Mutating a nanobody against a tRNA methyltransferase

The target is a tRNA (guanine-N(7)-)-methyltransferase from Methylacidiphilum, possibly a single domain of it. Its site is a patch of helices and neighboring loops that mixes nonpolar and charged side chains.

Target sequence: MGEGGCDSLERVGNIPPLDYWIFSTPHAEGPMDLSSIFGANGSLILDLGAGEGSFIIDYAIKNPQACLFAIEKKISRVRKIASKARRLNLKNLRVIHCCWEQFLLRHCMPSSIDEIHILFPDPWPKRRHHKRRSIKAPVVQAIADVLKPNGICRLLTDNREYFVWSEKLFHLSGYFEEKPLALPSEYPESLFQKRFKERGILCYQALWIKKTAL

Starting nanobody: EVQLVESGGGLVQPGGSLRLSCAASGFTISNYFMAWFRQAPGKEREGVSGINIYLGDTYYADSVKGRFTISSDNAKNTVYLQMNSLRPEDTAVYYCARGRMLTGYWREPEYYDYWGKGTLVTVSS

This is the structural model for those sequences.
Amino acid sequence: MGEGGCDSLERVGNIPPLDYWIFSTPHAEGPMDLSSIFGANGSLILDLGAGEGSFIIDYAIKNPQACLFAIEKKISRVRKIASKARRLNLKNLRVIHCCWEQFLLRHCMPSSIDEIHILFPDPWPKRRHHKRRSIKAPVVQAIADVLKPNGICRLLTDNREYFVWSEKLFHLSGYFEEKPLALPSEYPESLFQKRFKERGILCYQALWIKKTAL
Amino acid sequence: EVQLVESGGGLVQPGGSLRLSCAASGFTISNYFMAWFRQAPGKEREGVSGINIYLGDTYYADSVKGRFTISSDNAKNTVYLQMNSLRPEDTAVYYCARGRMLTGYWREPEYYDYWGKGTLVTVSS
Repeated sequence: MGEGGCDSLERVGNIPPLDYWIFSTPHAEGPMDLSSIFGANGSLILDLGAGEGSFIIDYAIKNPQACLFAIEKKISRVRKIASKARRLNLKNLRVIHCCWEQFLLRHCMPSSIDEIHILFPDPWPKRRHHKRRSIKAPVVQAIADVLKPNGICRLLTDNREYFVWSEKLFHLSGYFEEKPLALPSEYPESLFQKRFKERGILCYQALWIKKTAL
Repeated sequence: EVQLVESGGGLVQPGGSLRLSCAASGFTISNYFMAWFRQAPGKEREGVSGINIYLGDTYYADSVKGRFTISSDNAKNTVYLQMNSLRPEDTAVYYCARGRMLTGYWREPEYYDYWGKGTLVTVSS
């Protein structure tokens, strides 16, 4: 009786199991070939620190030809994003369980990414904690390295001081040209962005384009 | 003005030890990937060891793993290479290099923008 292994474990219909959407990146593994995960040649889009996925899920719905990765370190948030993607059968989105700084530095291939989104990064406002900020010169260099020419990096934050800090670093890097901010209708609003608008809290947004090779 | 100054090279017998130092100025080593390369006569420059101080990661070529140890002293802005159990095939000019933060391509010389002048290590009887 029944030594057929896992052949009867398929779910009703053609919806994959939850772990179809979840990837882990052990430290010992080198760069990932992200384009091979989807088997398609769409734009590669990263949401660094995706939170509960409100932005990246809406973006995946809007852009079915794009290949989207939510990078998130908290497993509870990873599972929440994956559950939403599974419910919607979003096959153009994957969730990578990783600290996003480590992901960029250890696991991204150079000149491979079309869009990077950094929404509401932890601001670490006390002066003694500024070293914990994710946006630092080495990270800005890594963003430049993994982006294709004309690739974009978008920052959104409610913290003015951190925004000024970040803008200075991107400018001083020499790798980016600032582009005029697109109208809000191009990018879905994240849940944090909507909540801050309702509370009258100002948010700051920048869009940087990776300069082309000379 | 970025400068990398290597020291500690010399003549040593097989099985011996040497410690190389790379004193950096004009930048902070913890903001970059720091590496040692070597070049033997007639051969291409090859990656030996690297350190990403920001992540706390160290990297070694298979040929030196277990024998060489890379380290840093951030207060002195200096990277070290402790070389133990030296072999004649370790004979080369050793270069310190400053590179990009991406760790997956640490062996590729094109990811490094500044190089020291090198220090000669000779392992022979």

All structures and binding effects here come from calculation rather than experiment. Residues are numbered sequentially along each chain, not by an antibody scheme. Every mutation is in the nanobody, and each design is built on and compared with the running best, initially the starting sequence.

The first design has alanine in place of both Arg100 and Met101 in CDR3. The arginine forms a salt bridge with target Asp145, while the methionine rests against target Leu105 and Pro138. The design comes out far behind in the prediction. Like every later design that falls behind, it has no reliable binding pose, so explanations are inferences from the earlier contacts. Here, two methyl groups probably leave too much space unfilled.

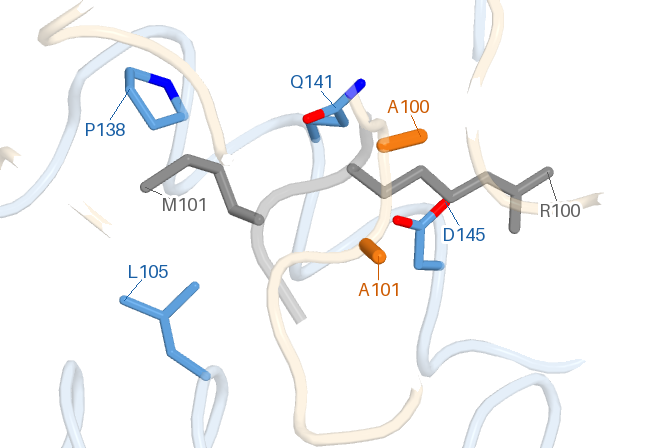
Alanines at 100 and 101 near target Leu105, Pro138 and Asp145, with old side chains gray, new ones orange and target residues blue. In every panel, a dashed line is a polar contact in that particular model; the text follows the consensus of the predictions, so the two can differ.

Next come asparagine in place of Gly99, which grazes target Gln141, and proline in place of Leu102, which nestles among target Leu105, Ala142, Asp145 and Val146. The pair is expected to reduce affinity greatly. Proline may distort CDR3 and give up nonpolar contact, though asparagine could also be responsible.

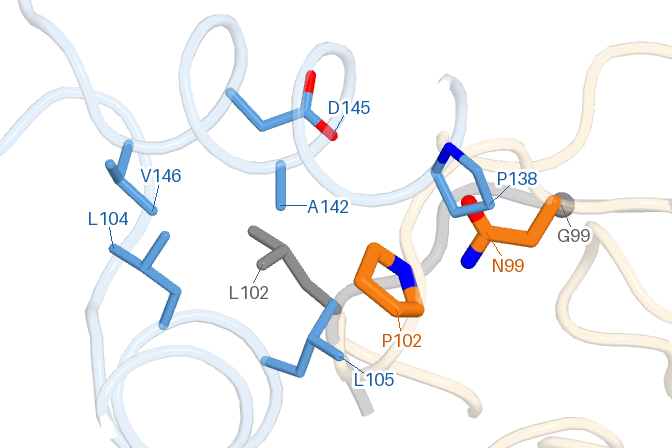
Asn99 and Pro102 with target Leu105, Ala142, Asp145 and Val146.

Tyrosine goes in place of Gly104, a CDR3 residue only lightly touching target Pro31 and Leu105. This design underperforms badly in silico. The loop probably has no room for a ring here.

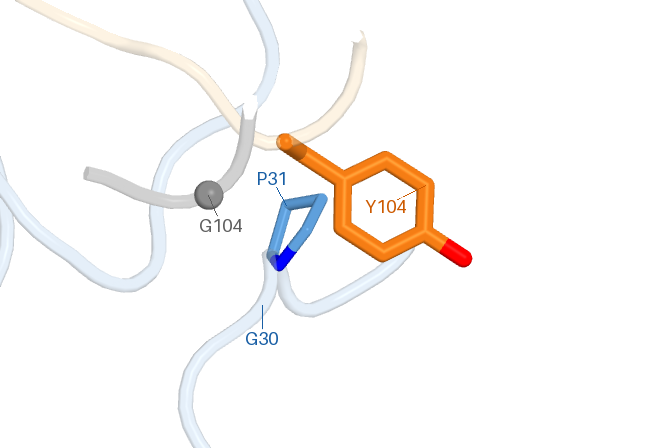
Tyr104 beside target Gly30 and Pro31.

Another design has histidine in place of Asp57, tyrosine in place of Thr103 and tryptophan in place of Tyr105. Asp57, in CDR2, contacts target His27 and pairs with Arg106; Thr103 hydrogen-bonds to the backbone of target Leu105; Tyr105 lies against target Pro31 and Pro110. The prediction puts it far behind. A lost salt bridge and crowding by larger rings are both plausible causes.

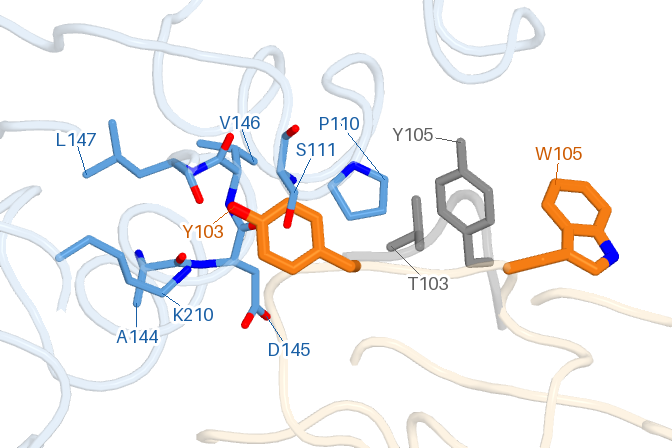
Tyr103 and Trp105 with target Pro110, Asp145 and Val146.

Aspartate in place of Gly99 changes only the residue that brushes target Gln141. Affinity is expected to drop sharply. With so little contact at stake, CDR3 may need glycine's small size or flexibility, which would also fit the asparagine result.

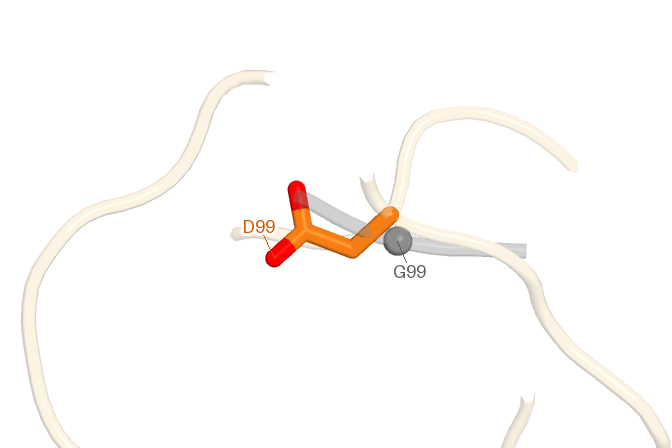
Asp99, with no target residue close enough to be drawn.

The next design combines aspartate in place of Tyr54, phenylalanine in place of Tyr59 and isoleucine in place of Thr103. In CDR2, Tyr54 hydrogen-bonds to target Glu101 and covers Leu105, Lys136 and Val139, while Tyr59 has no lasting contact. Thr103 holds the target's backbone. The combination underperforms heavily in silico, perhaps because it trades a ring for a charge near Glu101 and removes threonine's hydroxyl.

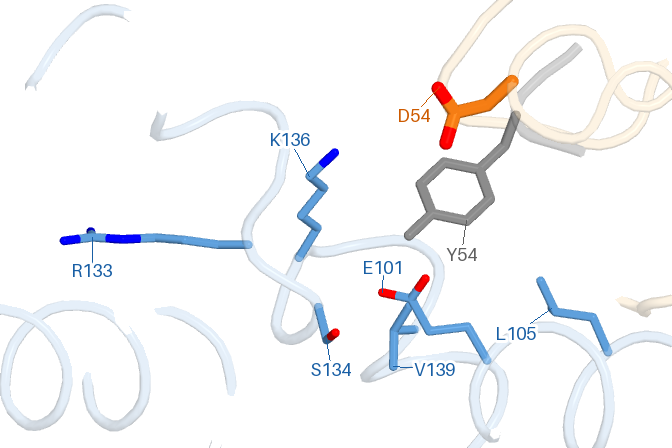
Asp54 among target Glu101, Leu105, Lys136 and Val139.

Tryptophan in place of Leu55 arrives with glycine in place of Met101 and phenylalanine in place of Leu102. All the original residues touch target Leu105, and Leu55 also meets target Gln102 and Arg106. The design comes out far behind in the prediction. Glycine could leave a cavity while the rings overfill the spaces nearby.

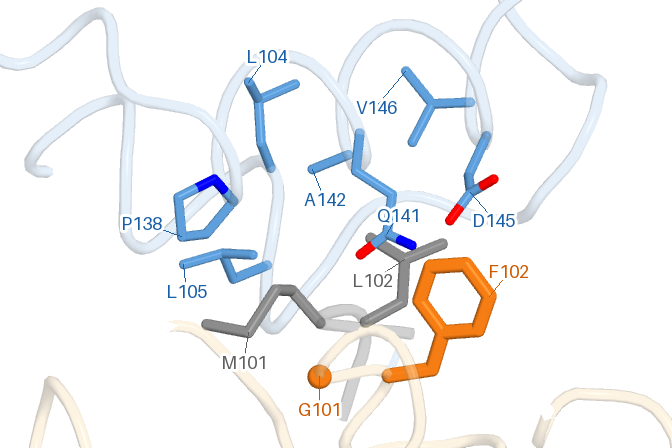
Gly101 and Phe102 with target Leu105, Pro138, Ala142 and Val146.

Phenylalanine goes in place of Arg100, the partner of target Asp145, and lysine in place of Tyr111, which leans on target Pro110 from CDR3. This design outperforms in silico and becomes the running best. Phe100 lies against Pro110 and Asp145, while Lys111 hardly reaches Pro110. In CDR1, Tyr32 gains a hydrogen bond to target Gln141 and Asn31 reaches target Ala137; contacts with target His27 and Gln102 disappear. The salt bridge seems dispensable, perhaps because nonpolar packing replaces it, but neither mutation can be credited alone.

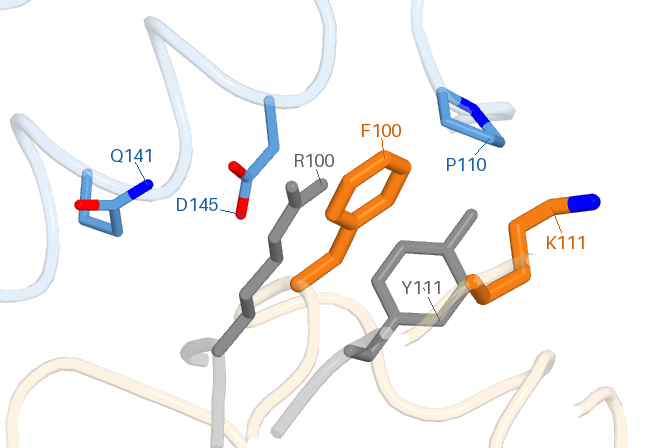
Phe100 and Lys111 near target Pro110, Gln141 and Asp145.

On this background, tryptophan goes in place of Tyr59, which now touches and hydrogen-bonds to target Glu29. The mutation is expected to reduce affinity greatly. The larger ring may be unable to keep that bond in this arrangement.

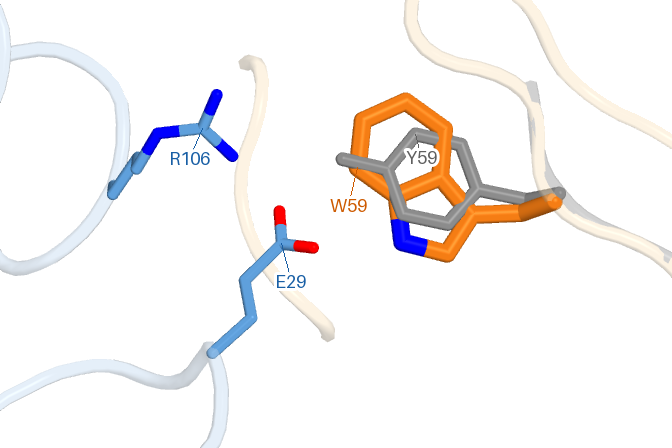
Trp59 near target Glu29 and Arg106.

Next are isoleucine in place of Tyr54, glutamate in place of Tyr59 and leucine in place of Phe100. Tyr54 now bonds to target Glu101 and Lys136 and covers Leu105, Pro138 and Val139; Tyr59 meets target Glu29, and Phe100 target Pro110 and Asp145. In the prediction, the trio falls far behind. Isoleucine lacks a broad flat face, and glutamate may repel Glu29.

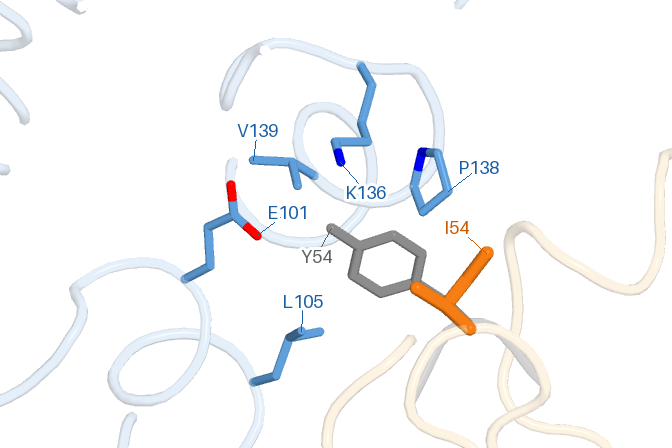
Ile54 with target Leu105, Lys136, Pro138 and Val139.

Aspartate in place of Asn31 is paired with tyrosine in place of Asp57. Asn31 sits against target Ala137 and Pro138, and Asp57 pairs with target Arg106, though close to the like charge of Glu29. The design underperforms by a wide margin in silico. Any relief of that repulsion may be outweighed by the lost salt bridge or the new charge at 31.

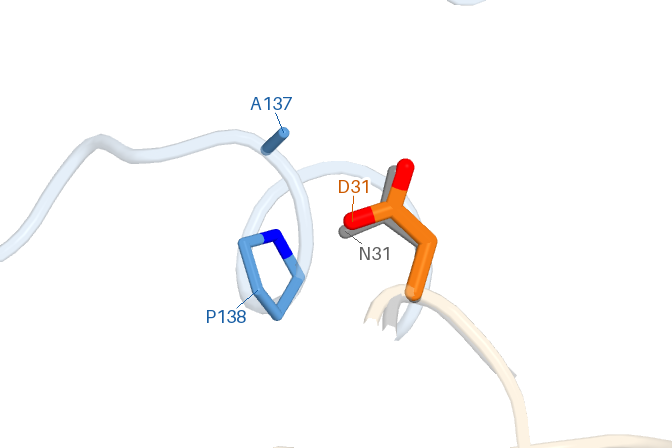
Asp31 beside target Ala137 and Pro138.

Another design has alanine in place of Asp57, phenylalanine in place of Tyr59 and valine in place of Thr103. The original side chains bond to target Arg106, Glu29 and the Leu105 backbone, respectively. A large loss of affinity is expected. Each replacement removes a polar group, and valine, though shaped like threonine, cannot supply its hydroxyl bond.

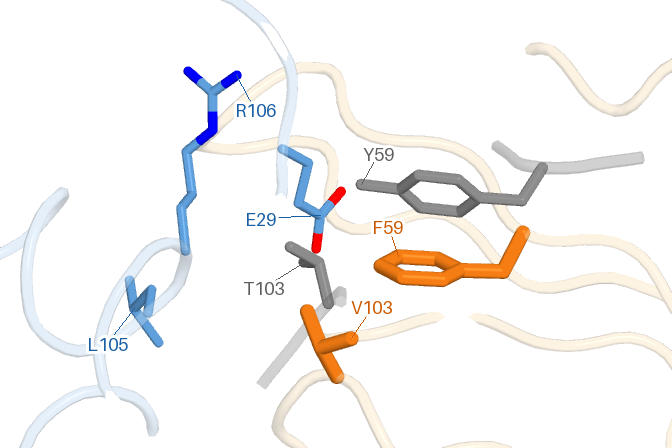
Phe59 and Val103 with target Glu29, Leu105 and Arg106.

Aspartate in place of Asn31, next to target Ala137 and Pro138, now accompanies serine in place of Asn52, a CDR2 residue that skims target Leu105. This design comes out far behind in the prediction. Both Asp31 designs may suffer from a charge against nonpolar surface, but neither isolates it.

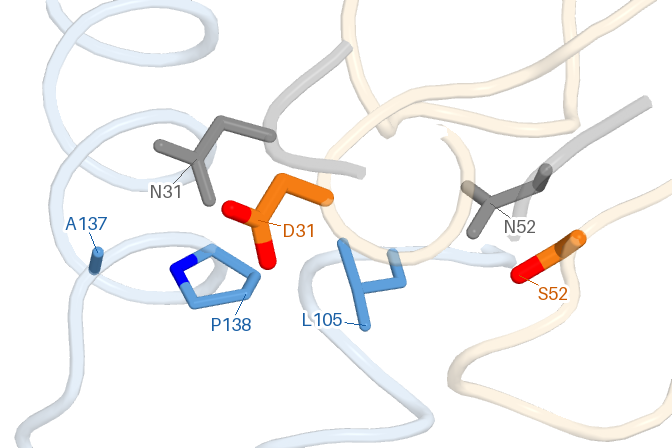
Asp31 and Ser52 with target Leu105, Ala137 and Pro138.

Threonine goes in place of Tyr54, valine in place of Leu102 and isoleucine in place of Tyr105. These positions cover the target around Val139, Val146 and Pro31, respectively. In silico, the design underperforms severely. The smaller, branched side chains probably cannot span the same surfaces.

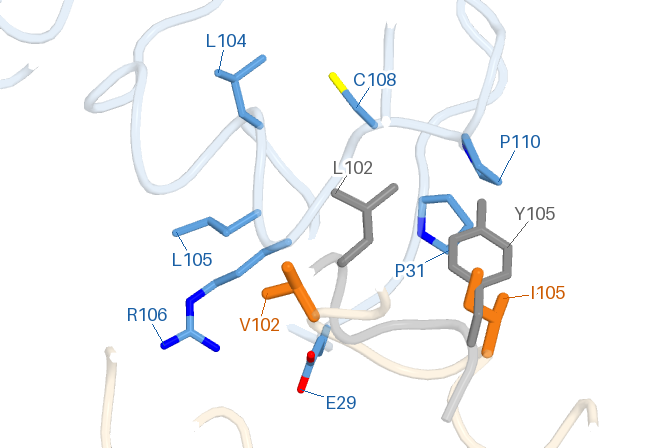
Val102 and Ile105 near target Pro31, Leu105 and Pro110.

Tryptophan in place of Leu55 and phenylalanine in place of Leu102 return, with isoleucine in place of Met101. All the originals still touch target Leu105, with Met101 extending to Pro138, Gln141 and Ala142. Affinity is expected to fall steeply. Keeping a nonpolar side chain at 101 does not rescue the design, suggesting that shape matters in this cluster.

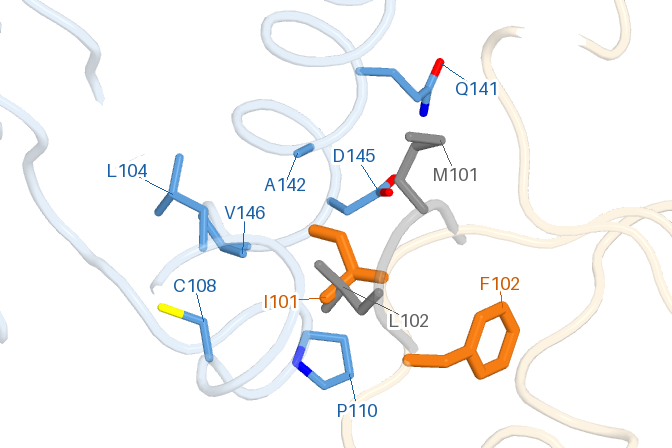
Ile101 and Phe102 with target Pro110, Gln141, Ala142 and Val146.

The next design has valine in place of Leu55, serine in place of Asp57 and phenylalanine in place of Tyr105. Leu55 touches target Leu105 and Arg106, Asp57 pairs with that arginine, and Tyr105 meets target Pro31 and Pro110. It lands far behind in the prediction. Since the ring at 105 survives, the lost salt bridge or shortened leucine seems the likelier cause.

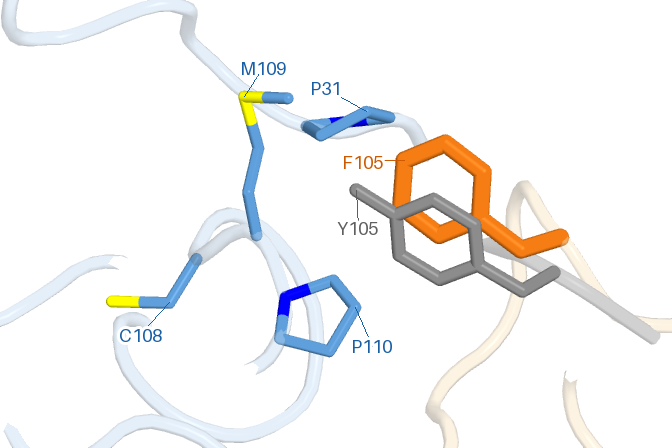
Phe105 beside target Pro31, Met109 and Pro110.

Phenylalanine in place of Tyr54 is combined with leucine in place of Phe100 and serine in place of Gly104. Tyr54 bonds to target Glu101 and Lys136, Phe100 covers target Pro110 and Asp145, and Gly104 just reaches target Glu29. The design is expected to enhance affinity and becomes the running best. Phe54 loses the hydrogen bonds but keeps the ring's packing, and Leu100 retains its predecessor's partners. Ser104 touches target Pro31 and bonds to the backbone of Arg106. A small hydroxyl side chain may fit where tyrosine could not, although the credit is shared.

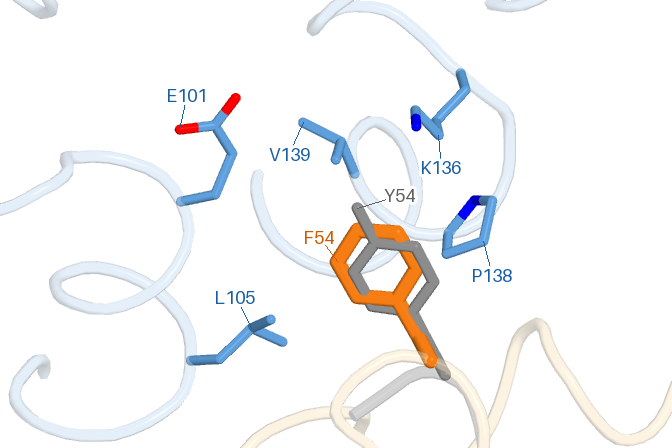
Phe54 among target Glu101, Leu105, Lys136, Pro138 and Val139.

Tryptophan goes in place of Tyr59 again, with the tyrosine now making no persistent target contact. The design comes out ahead in the prediction and is kept. Trp59 only grazes target Arg106, and Asn31 loses touch with target Pro138, so the contacts do not explain the gain. The earlier opposite result may reflect the Glu29 bond then at stake: a mutation's effect depends on its background.

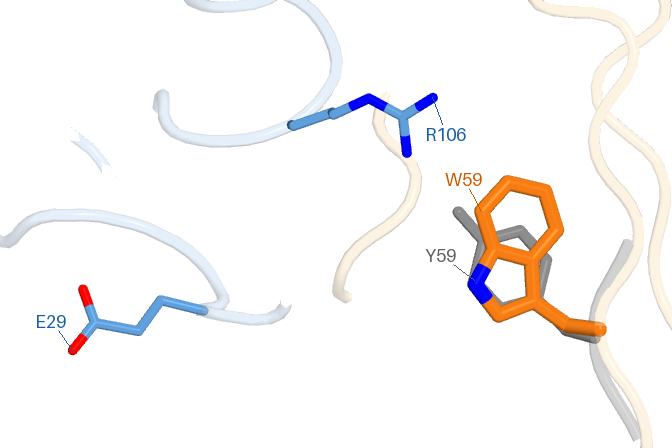
Trp59 with target Glu29 and Arg106.

This design is the overall best, carrying Phe54, Trp59, Leu100, Ser104 and Lys111. It far outperforms the starting nanobody in silico, though its modelled interface is only moderately certain.

Final nanobody: EVQLVESGGGLVQPGGSLRLSCAASGFTISNYFMAWFRQAPGKEREGVSGINIFLGDTWYADSVKGRFTISSDNAKNTVYLQMNSLRPEDTAVYYCARGLMLTSYWREPEKYDYWGKGTLVTVSS

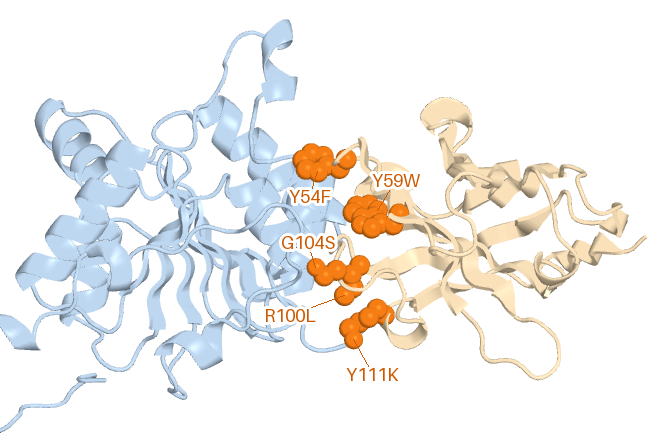
The final complex, with the target pale blue, the nanobody pale orange and side chains that differ from the start as orange spheres.

The predictions favor nonpolar coverage of the target's Leu105, Pro110, Pro138, Val139 and Val146. The nanobody supplies this with an aromatic ring at 54, leucine or phenylalanine at 100, and Leu55, Met101, Leu102 and Tyr105. Polar anchors surround them: Asp57 pairs with target Arg106, Tyr32 bonds to target Gln141 and Tyr175, and Thr103 and Ser104 bond to the target's backbone.

The predictions argue against replacing Gly99 with aspartate, putting a bulky ring at 104, or assuming that tryptophan at 59 suits every background. Less certainly, because these mutations came in groups, they disfavor aspartate at 31, losing the ring at 54, reshaping the side chains at 55, 101 and 102, and removing Asp57's charge or Thr103's hydroxyl.